Nanobody variants against the mRNA interferase RelE/StbE

A phenylalanine on a strand of the bacterial mRNA interferase RelE/StbE lay at the centre of the site studied here, with charged strand residues and helical surfaces around it. The binder was a nanobody (VHH) of 119 residues. All structures and binding outcomes described here came from computation, and none was measured.

Target sequence: MAERKRLDFSISFRRAYQQLPAEIQAKVDKQLRLFKNNPGHPSLKIHPIRGTDGIWEAYVDIHYRFTFEIHKDWYLFRMVGTHDILKKEARR

Starting design: QVQLVETGGGLVQPGGSLRLSCAASGFTFKLHHMGWARQVPGKGLEWVSRIYAYGDTSYQDSVKGRFTISRDNAKSTVYLQMNSLKPEDTAVYYCAKLAGGGSGEPDLWGQGTQVTVSS

Computed backbone of the complex, before any changes:
């Protein structure tokens, strides 16, 4: 039985993902596969977002990031995009 | 328009194989969890298998080792490979799109495809 947490996606993440350029979608897909296999992978550059309660950020490329929460049995991916997305997360 | 369309059902002898396909449209397929359920004659609906975004799978005990769920995100399609079929596998098989989080309750169903396993 797999003991790794499953990945789940908010409506906001899915909507934002659909608006990304195809090249960026492919990078997000690659990072999510790395995340699934090993959340500790160095290229993910995972860190908590200061000023939030339990929201984390991961690297996609120089301009793009995604954010997530950690739950007991699953990760909830919240948003994907650029700097403006981090401003919205900071309100929480 | 959000749709799930199943194909691949039919009549097969015990021990045979079938591959079901579920073509999805109208939503971000690769980010959704998907599954197969079946309605056995005279019984209610039961889960058969689930496939989660980015690859995790689960199976009902009675089909483990015989059935394999898979997905092709480029084609927005979920598959159910059914091997070593038994008469008790006879059912209408439904593809489902699962809600996020928690137990993964379905929020969209296909119309179903009949699988009949009979000598």
């Amino acid at each position: 039985m797999a003991e790794r947490k499953r990945l789940d996606f908010s409506i906001s993440f899915r909507r934002a993902y659909q608006q990304l350029p195809a090249e960026i979608q492919a990078k997000v897909d690659k990072q999510l596969r790395l995340f699934k296999n090993n959340p500790g992978h160095p290229s993910l550059k995972i860190h908590p977002i200061r000023g939030t309660d339990g929201i984390w950020e991961a690297y996609v490329d120089i301009h793009y990031r995604f954010t997530f929460e950690i739950h007991k049995d699953w990760y909830l991916f919240r948003m994907v995009g650029t700097h403006d997305i981090l401003k919205k997360e900071a309100r929480r | 328009q959000v749709q799930l369309v199943e194909t691949g059902g039919g009549l097969v002898q015990p021990g045979g194989s079938l591959r079901l396909s579920c073509a999805a449209s109208g939503f971000t397929f690769k980010l959704h969890h998907m599954g197969w359920a079946r309605q056995v004659p005279g019984k209610g609906l039961e889960w058969v298998s689930r496939i989660y975004a980015y690859g995790d799978t689960s199976y009902q005990d009675s089909v483990k080792g015989r059935f394999t769920i898979s997905r092709d995100n480029a084609k927005s399609t979920v598959y159910l490979q059914m091997n070593s079929l038994k008469p008790e596998d006879t059912a209408v098989y439904y593809c489902a799109k699962l809600a996020g989080g928690g137990s993964g309750e379905p929020d969209l169903w296909g119309q179903g495809t009949q699988v009949t396993v009979s000598s």

Residues were numbered sequentially along each chain, without an antibody numbering scheme. Each round's replacements were made on the best design so far and compared with it.

Round 1. Ala53Tyr replaced a small CDR2 residue that rested against the target's central phenylalanine, Phe9. The variant ranked lower and was dropped. It had no reliable predicted pose, so its contacts were unknown, but a tyrosine ring may have been too large for a space that suited a methyl group.

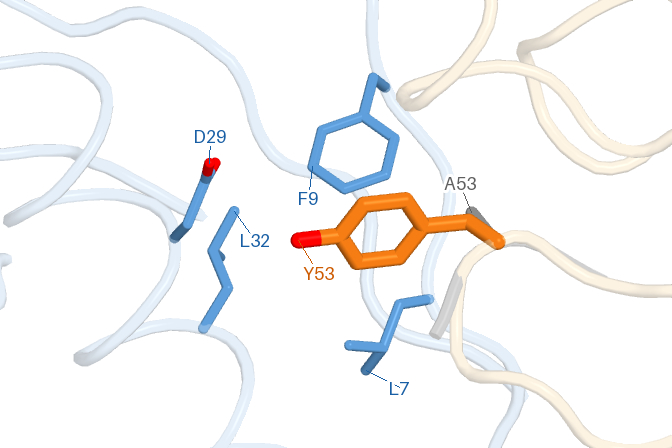
Ala53Tyr is shown with the old side chain in gray, the new one in orange, and target Leu7, Phe9, Asp29 and Leu32 in blue. Only one of the repeated predictions is pictured each time, with dashes for its possible hydrogen bonds; the text goes by what most predictions agree on, which may be fewer bonds.

Round 2. Gly102Ala added a methyl group in CDR3, where the glycine backbone hydrogen-bonded to target Arg6. Predicted binding was essentially unchanged, and glycine was kept. The alanine touched target Trp74 but lacked the bond to Arg6, so a small hydrophobic gain may have offset a polar loss.

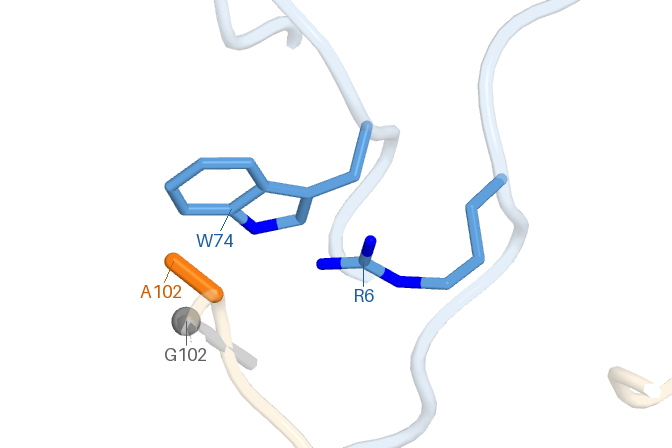
Gly102Ala is shown beside target Arg6 and Trp74.

Round 3. Tyr54Arg changed a CDR2 residue that lay against target Leu7, Phe9, Leu32 and Arg33 and hydrogen-bonded to Asp29. The replacement was predicted to be strongly deleterious, and tyrosine stayed. The variant could not be placed on the target with confidence. Arginine probably covered this hydrophobic patch less well than a ring, while bringing positive charge near target Arg33 and Lys36.

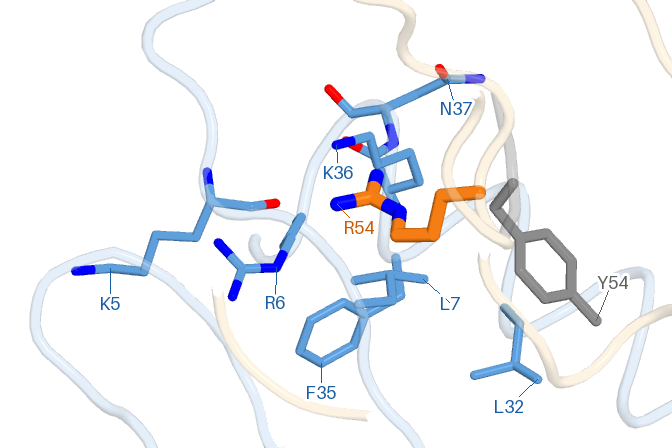
Tyr54Arg is laid onto the earlier design's pose, near target Arg6, Leu7, Leu32 and Lys36.

Round 4. Gly102Ile put a branched side chain on the CDR3 glycine whose backbone bonded to target Arg6. This variant underperformed in silico and was set aside. No dependable complex emerged. Since alanine had been tolerated, the bulk of isoleucine was a likelier cause than the loss of glycine itself.

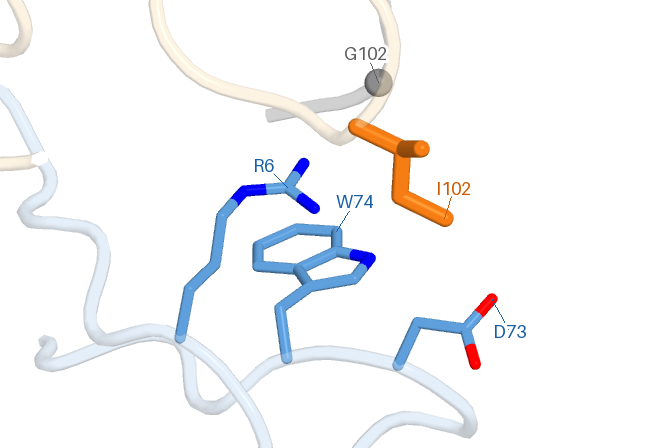
Gly102Ile is overlaid on the earlier pose with target Arg6, Asp73 and Trp74.

Round 5. His33Asn/Gly101Gln altered two binder residues that met target Asp8: the CDR1 histidine touched it and hydrogen-bonded to it, and the CDR3 glycine bonded to it through the backbone. Predicted binding was improved, and this became the best design so far. Asn33 only grazed target Leu7 and Asp8. Gln101 kept the backbone bond, lay along target Ser10 and Ile11, and hydrogen-bonded to the Ile11 backbone. Either the smaller residue at 33 or the longer reach at 101 could have helped, and this round did not separate them.

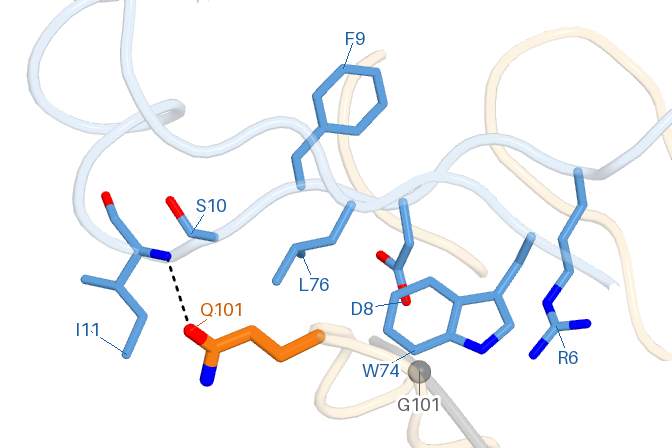
Gly101Gln is shown with target Asp8, Phe9, Ser10, Ile11 and Leu76.

Round 6. Gly102Met placed a long, flexible side chain on the binder glycine, whose backbone now bonded to target Asp8. The variant ranked far lower and was discarded. Its pose was uncertain, but the result suggested that even an unbranched side chain of this size could not fit beside the target strand.

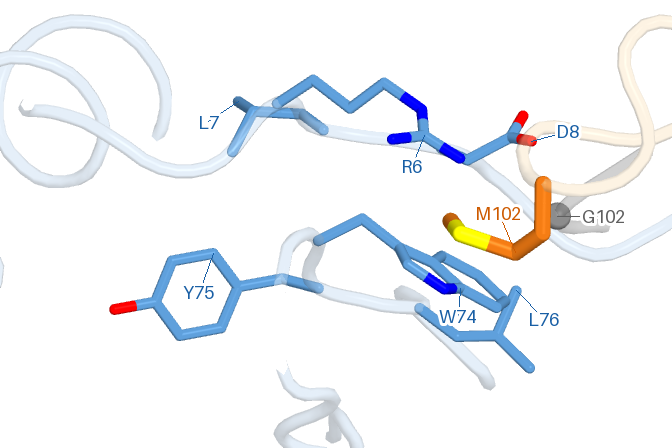
Gly102Met is laid onto the earlier pose, near target Arg6, Asp8, Trp74 and Leu76.

Round 7. Gly104Asp introduced an acid at a CDR3 position that had no persistent contact with the target. It was predicted to boost binding greatly and was carried forward. The aspartate made no persistent contact either, so direct contacts did not explain the gain. It may have restricted a flexible loop, or added longer-range attraction to a target rich in arginine and lysine.

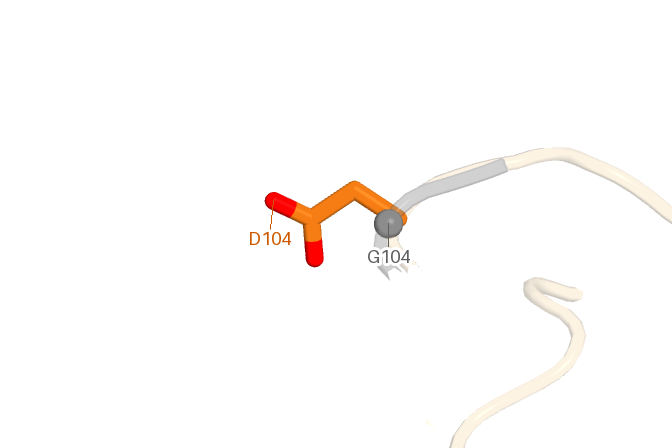
Gly104Asp is shown with no target residue close enough to be drawn.

Round 8. Lys30Gly/His32Tyr changed two CDR1 residues. The lysine lay against target Tyr17, hydrogen-bonded to it and formed a salt bridge with Asp29, while the histidine touched and hydrogen-bonded to target Arg14. Predicted binding was sharply reduced, and neither replacement was kept. Gly30 had no lasting contact, and Tyr32 touched Arg14 without the hydrogen bond, although binder Tyr54 gained a bond to target Asp29. Losing the lysine's contacts was a plausible cause, but the larger ring at 32 could also have contributed.

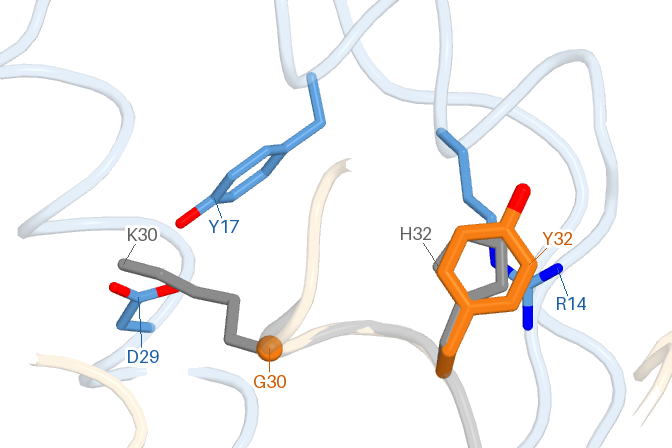
Lys30Gly/His32Tyr is shown with target Arg14, Tyr17 and Asp29.

Round 9. Thr28Asp replaced a CDR1 threonine that leaned on target Tyr17 and hydrogen-bonded to Gln18. The variant underperformed by a wide margin in silico, so threonine remained. Asp28 touched Gln18 but lost the hydrogen bond and the Tyr17 contact. Contacts also shifted elsewhere: among other changes, binder Asp104 gained a salt bridge with target Arg6, while binder Gln101 left target Ile11. A carboxylate was probably a poor substitute for threonine's methyl and hydroxyl groups beside an aromatic ring.

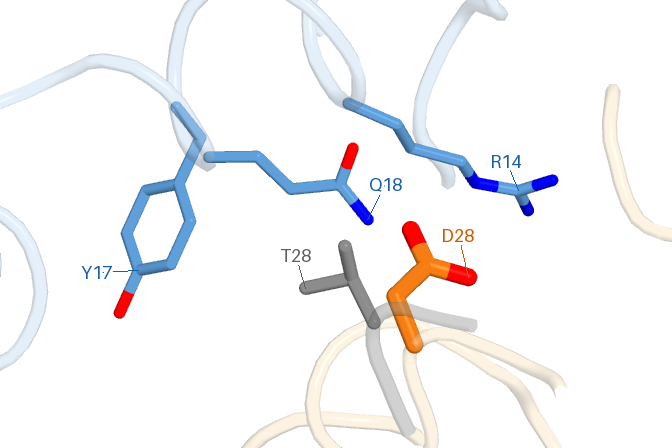
Thr28Asp is shown beside target Arg14, Tyr17 and Gln18.

Round 10. Gly102Leu returned to the CDR3 glycine with the backbone bond to target Asp8. Leucine was predicted to diminish binding severely and was not retained. As with isoleucine and methionine, no trustworthy pose was found, consistent with a loop that ran too close to the target to accept a large side chain here.

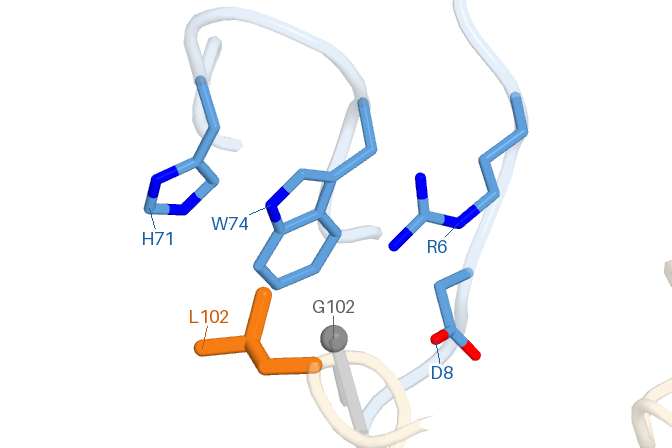
Gly102Leu is overlaid on the earlier pose with target Arg6, Asp8, His71 and Trp74.

Round 11. Leu31Tyr enlarged a CDR1 residue that nestled among target Phe9, Phe13, Arg14 and Tyr17, with its backbone hydrogen-bonded to Arg14. The variant ranked far lower, and leucine stayed. The model settled on no clear arrangement of the complex. The largely aromatic hollow probably suited a compact aliphatic group better than a longer, rigid ring with a polar tip.

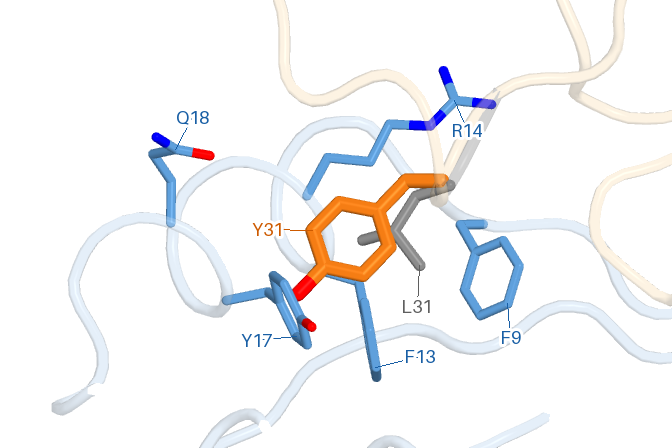
Leu31Tyr is laid onto the earlier pose, among target Phe9, Phe13, Arg14 and Tyr17.

Round 12. Asp56Thr removed a CDR2 acid that touched target Arg6 and formed a salt bridge with Lys36. Predicted binding was greatly reduced, so aspartate was kept. Threonine still touched Arg6 but could not form the salt bridge, which pointed to the charge pair as the main contribution of this position.

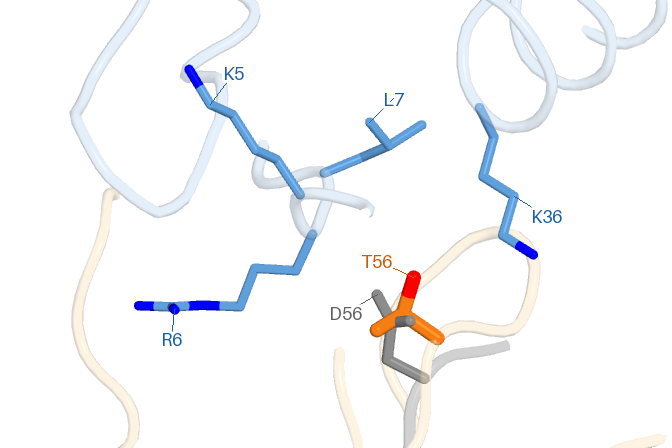
Asp56Thr is shown with target Lys5, Arg6, Leu7 and Lys36.

Round 13. His32Thr shortened the CDR1 residue that lay against target Arg14 and hydrogen-bonded to it. The replacement was predicted to be beneficial and entered the best design so far. Thr32 only brushed Arg14, and binder Lys97 now sat near that arginine despite their like charges. These contacts did not account for the gain, though a smaller residue may have let the neighbouring loops settle more comfortably.

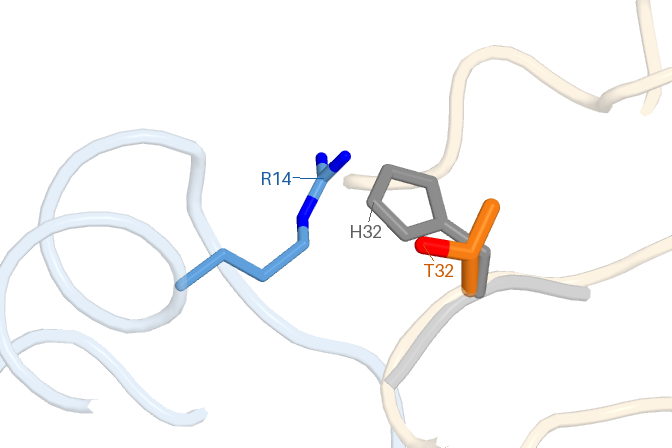
His32Thr is shown beside target Arg14.

Round 14. Lys30Phe/Gln101Asn changed the CDR1 lysine that engaged target Tyr17 and Asp29, and the CDR3 glutamine that reached target Asp8, Ser10, Ile11 and Leu76. The pair ranked far lower and was dropped. Phe30 still touched Tyr17 but made neither the hydrogen bond nor the salt bridge, and binder Thr28 lost its contact with that tyrosine. Asn101 retained Asp8 and Ser10 but no longer reached Ile11 or Leu76. The lysine's polar bonds were again a plausible loss, although neither replacement was tested alone.

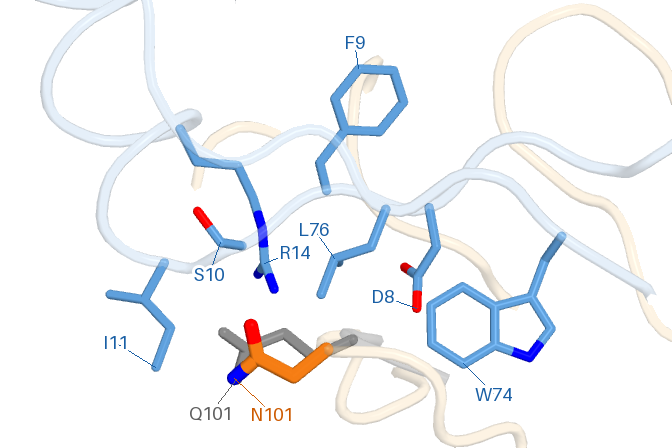
Gln101Asn is shown with target Asp8, Ser10, Ile11 and Leu76.

Round 15. Leu31Tyr was made again, now next to binder Thr32, with the leucine still seated among target Phe9, Phe13, Arg14 and Tyr17. It was predicted to be strongly deleterious and was rejected. This time a pose was available: the tyrosine lost Phe13, reached target Leu32 and hydrogen-bonded to Asp29, while binder Lys30 no longer lay against Tyr17. The new bond apparently did not make up for a poorer fit in the hollow.

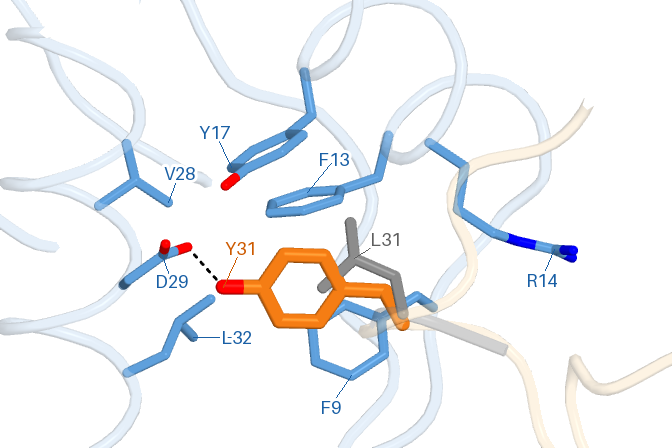
Leu31Tyr is shown among target Phe9, Phe13, Arg14, Tyr17, Asp29 and Leu32.

Round 16. Asp56Tyr/Gly102Trp put aromatic rings in place of the CDR2 acid that met target Arg6 and Lys36 and the CDR3 glycine that bonded to target Asp8. Together they were predicted to diminish binding greatly, and neither was kept. The variant had no reliable pose. Loss of the salt bridge and crowding at 102 both fitted earlier rounds, but their shares could not be separated.

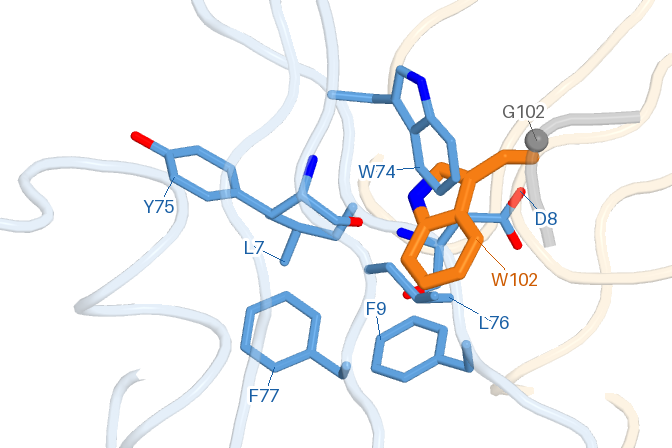
Gly102Trp is overlaid on the earlier pose with target Asp8, Phe9, Trp74 and Leu76.

Round 17. Asn33Asp converted the CDR1 amide, which by now hydrogen-bonded to target Asp8, into an acid of nearly the same shape. The variant underperformed heavily in silico, and asparagine stayed. The hydrogen bond gave way to a close approach of negative charges. Other contacts rearranged, with some hydrogen bonds gained but binder Ala53 leaving target Phe9 and binder Asp56 leaving target Arg6. Because size hardly changed, repulsion from Asp8 was the likely cause.

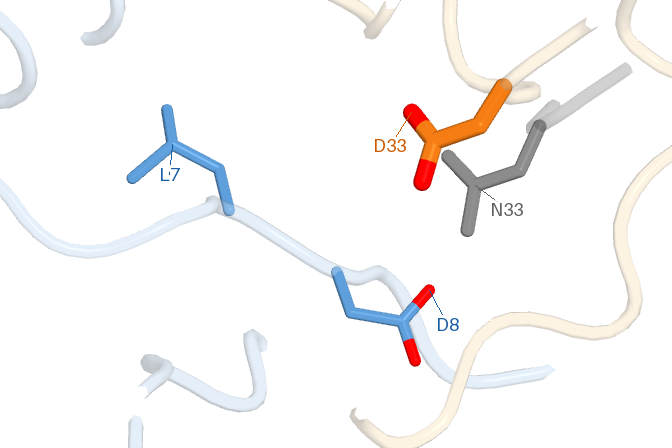
Asn33Asp is shown beside target Leu7 and Asp8.

Round 18. Gln101Gly restored the starting residue in CDR3, where glutamine touched target Ser10, Ile11 and Leu76 and hydrogen-bonded to Asp8 and the Ile11 backbone. The variant ranked higher and was kept. Glycine gave up the side-chain contacts, retained the backbone bond to Asp8, and gained a backbone-to-backbone hydrogen bond with target Phe9. Its flexibility probably let the loop pair more closely with the target strand. This cast doubt on glutamine as the source of the gain in round 5, though the surrounding sequence had since changed.

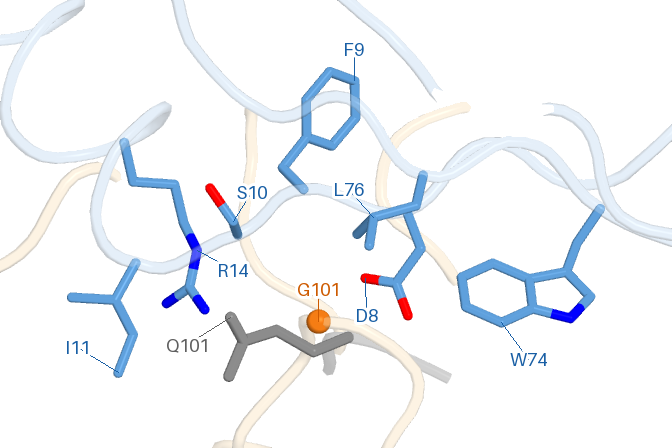
Gln101Gly is shown with target Asp8, Phe9, Ser10, Ile11 and Leu76.

The best design overall was that of round 18, which differed from the start by His32Thr/His33Asn/Gly104Asp. It ranked far higher than the starting design, and its interface was predicted with confidence.

Final design: QVQLVETGGGLVQPGGSLRLSCAASGFTFKLTNMGWARQVPGKGLEWVSRIYAYGDTSYQDSVKGRFTISRDNAKSTVYLQMNSLKPEDTAVYYCAKLAGGGSDEPDLWGQGTQVTVSS

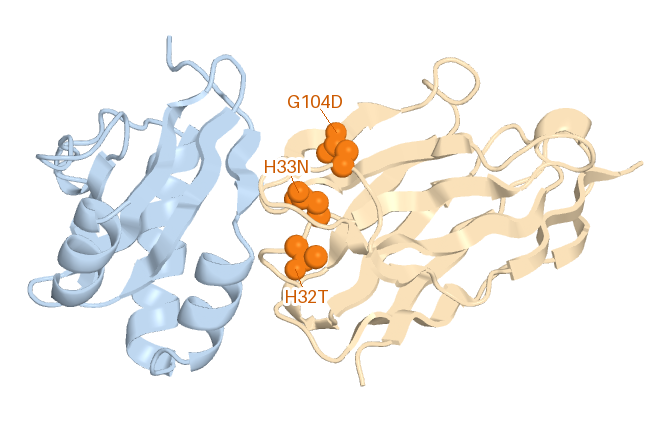
The whole final complex is shown with the target in pale blue, the binder in pale orange, and the side chains that differ from the start as orange spheres.

Against this target, the predictions favored a closely fitted hydrophobic centre around target Phe9. On the binder, that meant a compact aliphatic Leu31 between target Phe9, Phe13 and Tyr17, a small Ala53, and an aromatic Tyr54 over target Leu7 and Leu32. Around this centre they favored matched polar partners: binder Asp56 for target Lys36, neutral Asn33 for target Asp8, and Thr28 beside target Tyr17. Binder Lys30 opposite target Asp29 also appeared useful, though it was only replaced in pairs.

In CDR3, the predictions favored glycines at 101 and 102, whose backbones bonded to the target strand, with alanine tolerated at 102. They also preferred threonine at binder position 32 and aspartate at 104, for reasons the contacts did not reveal. The binder changes they disfavored were large side chains at 102, tyrosine at 31 or 53, arginine at 54, aspartate at 28 or 33, and removal of the acid at 56.